# Designing a minibinder against DNA gyrase

An arginine stands out on a strand of DNA gyrase from Coriobacteriia, offering a binder both a positive charge and a long side chain to lie against. The starting design, a three-helix minibinder of 67 residues, runs its first helix across it. All structures and binding outcomes here are computed, not measured.

Target sequence: MDSEGGGKVYLTFHKSFVREGVPYVDRDTGEERTFNSVTLPSDTVLDGIAVGGFRFSPLFVDRSRFDEDQRVVPLLADREVRLTRVARDAEGNVVLGDDGEPEVEELRAKPQQIKDALSEARRAWARQHAQERSLRERAGAARDGAGPLGRGVARQASREIPS

Starting binder: NFEEFLTEEEKMEMLLSILVEMYEFSKGKKKFRKRFKEFFREFRNTKDYTELEQKFEQFLEEFFAAQ

The two are predicted to dock like this:
Amino acid sequence: MDSEGGGKVYLTFHKSFVREGVPYVDRDTGEERTFNSVTLPSDTVLDGIAVGGFRFSPLFVDRSRFDEDQRVVPLLADREVRLTRVARDAEGNVVLGDDGEPEVEELRAKPQQIKDALSEARRAWARQHAQERSLRERAGAARDGAGPLGRGVARQASREIPS
Amino acid sequence: NFEEFLTEEEKMEMLLSILVEMYEFSKGKKKFRKRFKEFFREFRNTKDYTELEQKFEQFLEEFFAAQ
Repeated sequence: MDSEGGGKVYLTFHKSFVREGVPYVDRDTGEERTFNSVTLPSDTVLDGIAVGGFRFSPLFVDRSRFDEDQRVVPLLADREVRLTRVARDAEGNVVLGDDGEPEVEELRAKPQQIKDALSEARRAWARQHAQERSLRERAGAARDGAGPLGRGVARQASREIPS
Repeated sequence: NFEEFLTEEEKMEMLLSILVEMYEFSKGKKKFRKRFKEFFREFRNTKDYTELEQKFEQFLEEFFAAQ
């Protein structure tokens, strides 16, 4: 019985951050099973901690009815989400323990904390993207003499857009 | 679209983190454990996402696609 309508928090991710049906062999039963994986975007900051690359394993992943490239992840509001990430040393290498196993960082957060962090990351990205698009349009106009009045903007943003 | 700007490093982190979770859920299989450790030793400092993705897919095929 679905008696408790206790708050759910819905997270939304572009499909590129979501992988469904990841196979594994269950350590306890030996059976082949699957899990879902959702990775937090690089710009995500949670309580002052950079949490890009952390991931969690939701039970359910739904398709957005409004955008085929979006996934909707329903989470129970009062349950902490376990976030993990491969640990790296100061040189950027994966840290391996004495037994050769990769070391893992772990954080726990409530879904609303994650949702708020994602919202802020989206706003930050949107501001950066708008600035870069404006500079690209001005650079193109200056080179080709096309566009709005051929403004000769000398300053070029040096920020690289990952590809 | 906001997510279309994934860096190669972000993609590598995503694959590596997924592989670690596969291992954590699969831990207990001696053959899988050995191959998993060899994978991480080999790719611990890789900068080549294309190679990593190809090796990851080969890893999946070796252990799961033949089932």

## 1. E10F, Y23L, L52V

Binder E10 and Y23 hydrogen-bond to target S42 and E101 respectively, while L52 has no lasting target contact. The prediction for these changes is probably no real difference in affinity, and they are not kept. F10 spreads over target F17, T39 and P41, so added nonpolar contact may offset the lost hydrogen bonds.

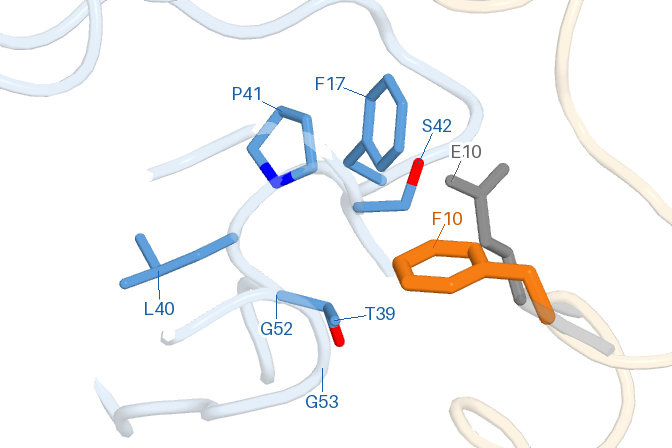
E10F, with the old side chain gray, the new one orange, and target residues including F17, P41 and S42 blue. These views use one predicted model apiece and draw its polar contacts as dashes; the description keeps to bonds found in a majority of the models.

## 2. M14Q, L16D, Q67Y

Binder M14 rests on target F17 and T39, L16 grazes V86, R88 and V94, and Q67 brushes E32. Together, the changes are predicted to disfavor binding strongly. No reliable complex emerges, possibly because polar groups replace nonpolar ones along the first helix.

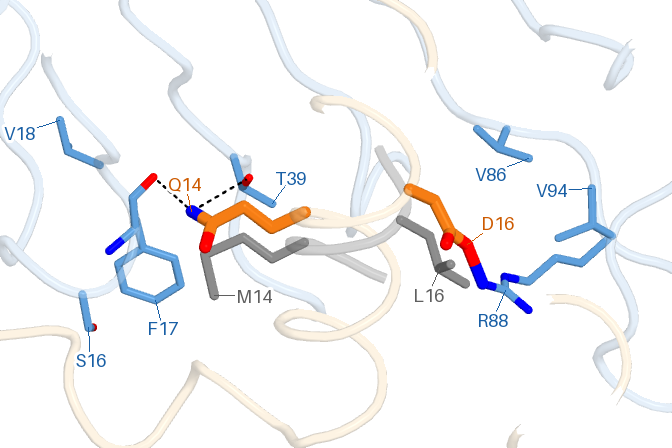
M14Q and L16D, with target F17, T39, V86 and V94.

## 3. F5M, E8T, F40Y

Binder F5 touches target W125, F40 lies on V94 and P102, and E8 has no stable partner. This set seems to hurt modelled binding. M5 lets go of target W125, whereas Y40 keeps its neighbors and adds L96. Either the lost aromatic contact or a hydroxyl in a nonpolar patch could be responsible.

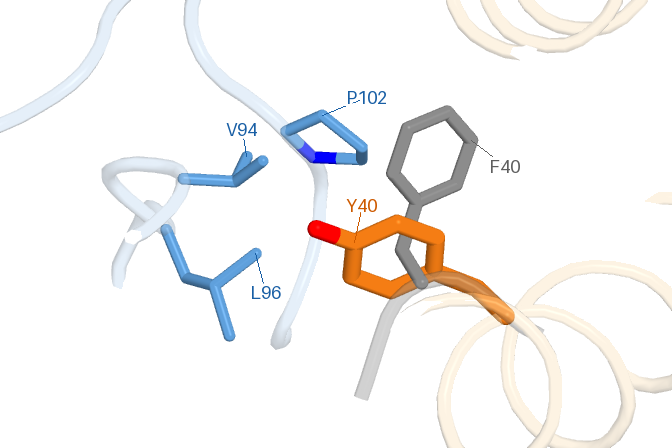
F40Y, with target V94, L96 and P102.

## 4. E3H, R33H, K37F

Binder E3 hydrogen-bonds to the target backbone at H14, K37 does so at D99, and R33 skims E101. Predicted binding is tentatively unchanged, so the starting design stays. Both hydrogen bonds disappear, but H3 still touches target F17, and F37 touches G100 and E101, suggesting those bonds are dispensable.

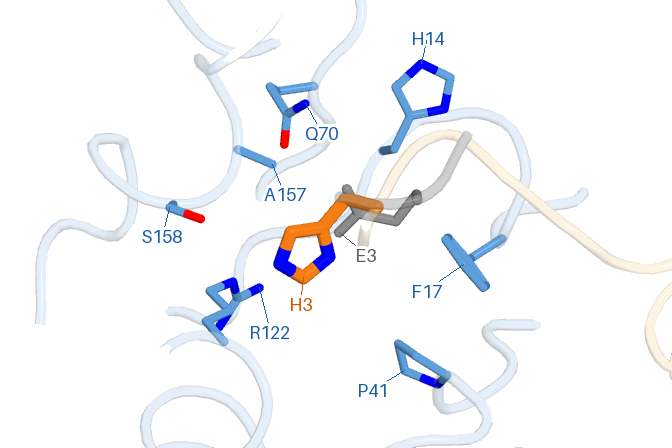
E3H, with target H14 and F17.

## 5. N1S, E3F, Q67I

Binder E3 sits against target H14 and F17, while N1 and Q67 make only glancing contact. The computed interaction is neither stronger nor weaker, and the changes are dropped. F3 reaches target P41, A121, R122 and W125, and I67 meets V25 and E32, but these contacts bring no evident net benefit.

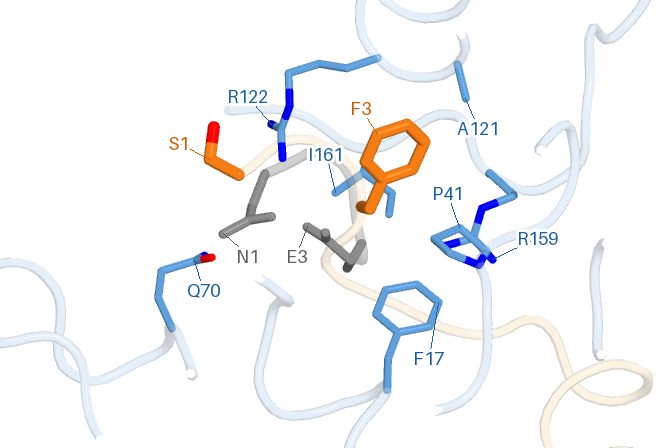
E3F and N1S, with target P41, A121 and R122.

## 6. F2Y, E3Y, F40L

Binder F2 nestles against target P41, R122 and W125, E3 against H14 and F17, and F40 against V94 and P102. As modelled, this variant may well bind less tightly than the best design so far. Y2 moves to target F17, Y3 touches H14 and S16, and L40 trades V94 for L96. Since position 3 accepts other rings, the changes at 2 and 40 are likelier causes.

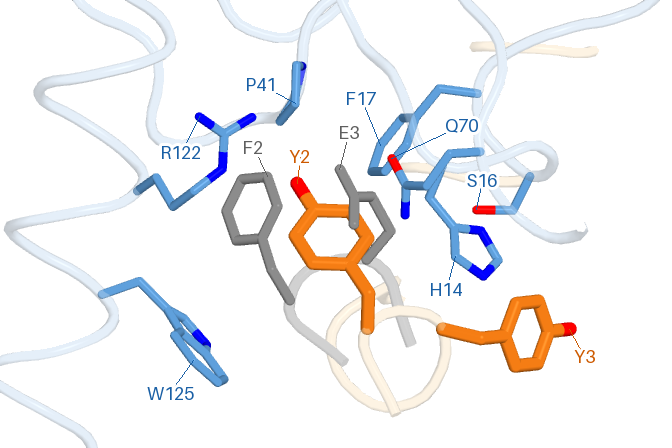
F2Y and E3Y, with target H14, F17, P41 and W125.

## 7. L6V, I18V

Binder L6 contacts target S16 and F17, and I18 contacts R19, V22 and S37. Shortening both probably makes no real difference to predicted affinity, and neither change is kept. V6 retains its partners and V18 loses only target S37, so smaller nonpolar side chains appear adequate.

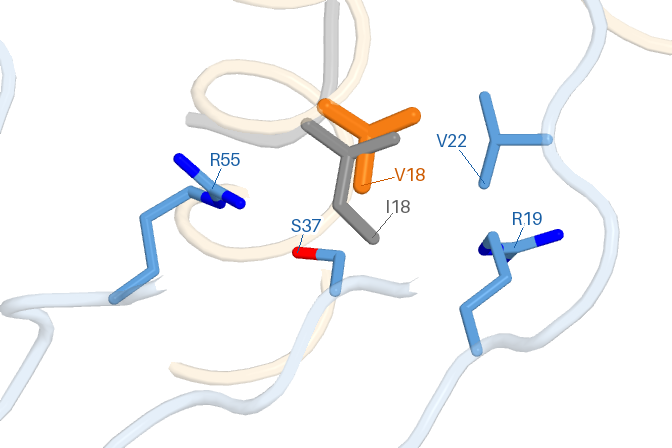
I18V, with target R19, V22 and S37.

## 8. S17N, S26T, T46N

Binder S17 lies against target R55, S26 hydrogen-bonds to the V25 backbone, and T46 has no regular contact. The changes favor binding in the model, and this variant becomes the best design so far. N17 stays on target R55 and adds hydrogen bonds to the G53 and V86 backbones, while T26 loses its bond and N46 remains free. The likely gain is asparagine's amide, which reaches farther than serine's hydroxyl, though no variant isolates it.

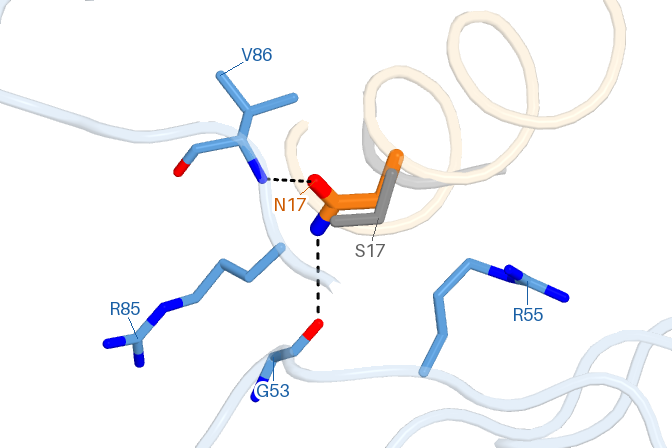
S17N, with target G53, R55, R85 and V86.

## 9. L6K, E10Q, R44Y

Binder L6 covers target S16 and F17, E10 hydrogen-bonds to S42, and R44 now just grazes L96. The combination seems to hurt predicted binding. Q10 preserves the bond and Y44 meets target V94, but K6 disengages. A charged lysine is plausibly a poor substitute for leucine beside the target's F17 ring.

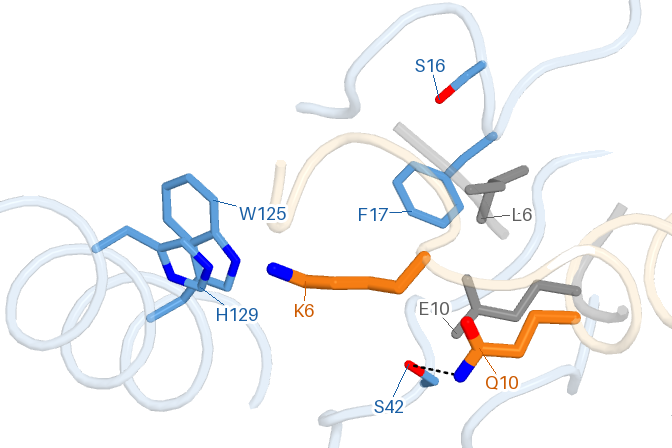
L6K and E10Q, with target S16, F17 and S42.

## 10. M22I, E57D, F64L

Binder M22 touches target V22, P23 and F35, E57 forms a salt bridge with R19, and F64 touches P23 and E32. Computed binding is tentatively reduced. D57 and L64 keep those partners, while I22 loses target P23. Shorter side chains may fit less snugly, but the contacts explain little.

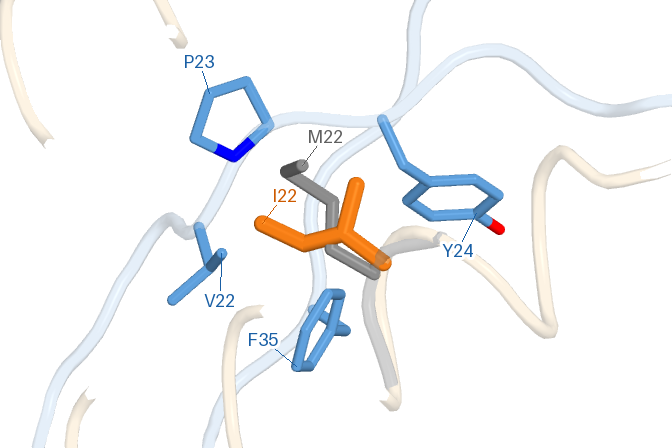
M22I, with target V22, P23 and F35.

## 11. N1S, F25L, R35M

Binder N1 brushes target W125, F25 leans on Y24, and R35 has no persistent partner. The predicted interaction becomes stronger, and all three changes carry forward. L25 touches both Y24 and F35 of the target, while S1 and M35 gain nothing directly. Leucine may fit these rings better than a bulkier phenylalanine, although its share of the gain is unknown.

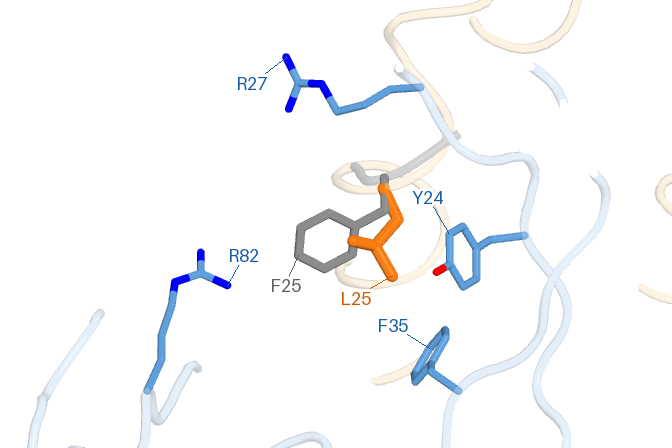
F25L, with target Y24, R27 and F35.

## 12. F2W, E3L, Y23R

Binder F2 sits among target P41, A121, R122 and W125, E3 touches F17 and P41, and Y23 hydrogen-bonds to E101 and touches P102. This variant may well bind less tightly, according to the prediction. The binder shifts, W2 loses target P41 and A121, and L3 keeps its contacts. R23 forms a salt bridge with target E101 but leaves P102. Tryptophan may be too large, or the charge pair may not replace tyrosine's packing.

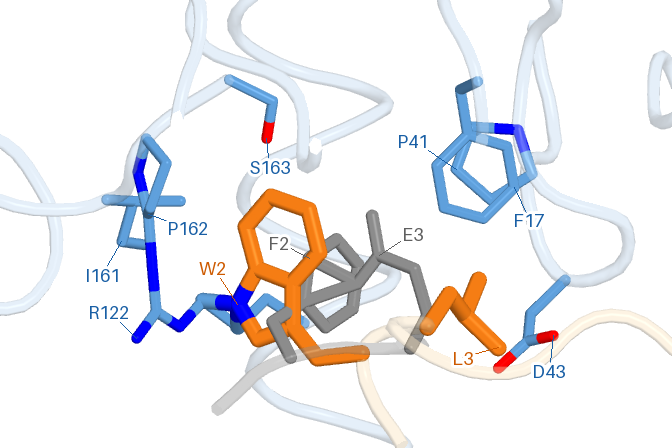
E3L and F2W, with target F17, P41 and R122.

## 13. I18W, E24Y, F40T

Binder I18 fits against target R19, V22 and S37, E24 sits near the like-charged E101, and F40 touches P102. The modelled result is probably a large loss in affinity. W18 hydrogen-bonds to target S37 but loses V22, Y24 bonds to R27 and P102, and T40 falls out of contact. New hydrogen bonds apparently cannot repay the lost nonpolar fit.

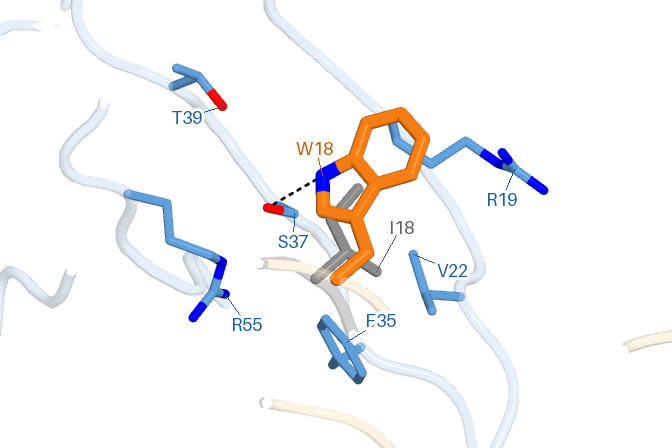
I18W, with target R19, V22 and S37.

## 14. L16A, E21K, F63R

Binder E21 forms salt bridges with target R55 and R82, F63 covers P23, Y24 and V25, and L16 skims R88 and V94. Applied to the best design so far, the changes heavily disfavor predicted binding. The binder cannot be placed with confidence. Lysine facing the arginines would probably be repelled, and losing the F63 ring may compound that.

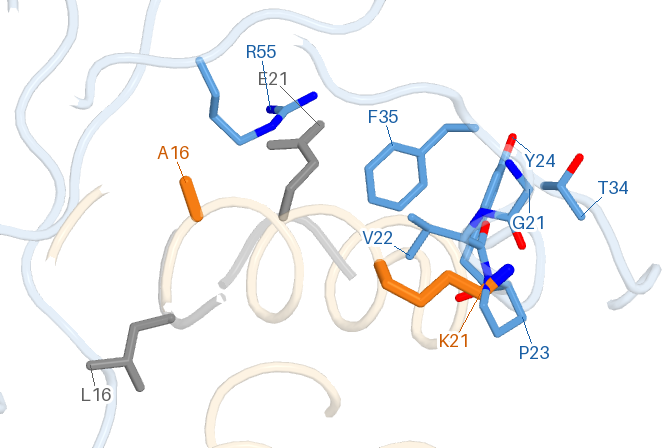
E21K and L16A laid onto the earlier design's pose, with target F35 and R55.

## 15. E4A, K27F

Binder E4 touches target H14 and bonds through its backbone to S16, while K27 forms a salt bridge with E101. The pair seems to hurt computed binding. A4 and F27 make only faint contact, and binder R44 loses its hydrogen bonds to target V94. Any of these lost polar links could contribute.

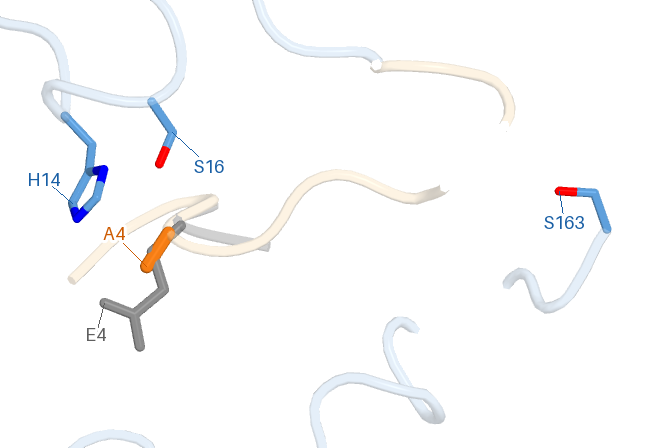
E4A, with target H14 and S16.

## 16. E4G, F43E

Binder E4 again starts against target H14 and S16, and F43 has no sustained target contact. Predicted binding is tentatively improved, and both changes are kept. G4 gives up target H14 but, unlike alanine, holds the backbone bond to S16, while E43 remains free. Binder E3 moves to target W125. Glycine's flexibility may let the loop settle, though an indirect effect of E43 is also possible.

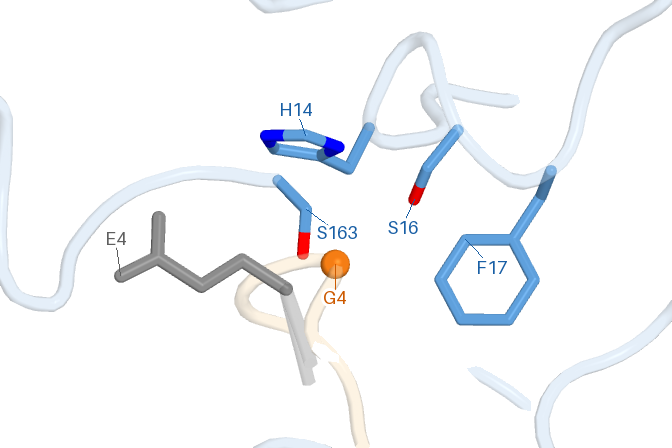
E4G, with target H14, S16 and F17.

## What the target wants

Variant 16 is the overall best and is predicted to bind far better than the start. It carries N1S, E4G, S17N, F25L, S26T, R35M, F43E and T46N.

Final binder: SFEGFLTEEEKMEMLLNILVEMYELTKGKKKFRKMFKEFFREERNNKDYTELEQKFEQFLEEFFAAQ

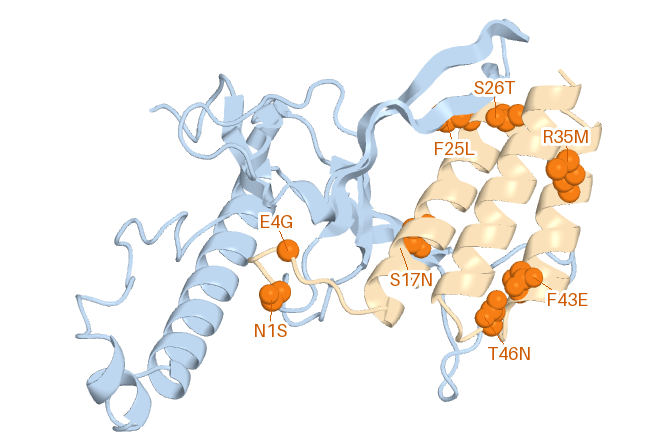
The final complex, with the target pale blue, the binder pale orange, and side chains that differ from the start as orange spheres.

Because the changes come in groups, preferences at single positions are inferences. Along the binder's first helix, the predictions favor an acid at 21 facing target R55 and R82, and an amide at 17 reaching the G53 and V86 backbones. Around these, they favor moderate nonpolar side chains: methionine at 14 and 22, isoleucine or valine at 18, and leucine at 25, covering target F17, V22, Y24 and F35.

Elsewhere, they favor phenylalanine at binder position 2 against target P41 and R122, at 40 against V94 and P102, and at 63 and 64 along P23 to V25. The binder's opening loop suits glycine at 4 and leucine or valine at 6, while positions 3, 10 and 37 appear more forgiving. The predictions argue against reversing the charge at 21, putting polar groups on the nonpolar contacts, and enlarging the side chains at 2 or 18.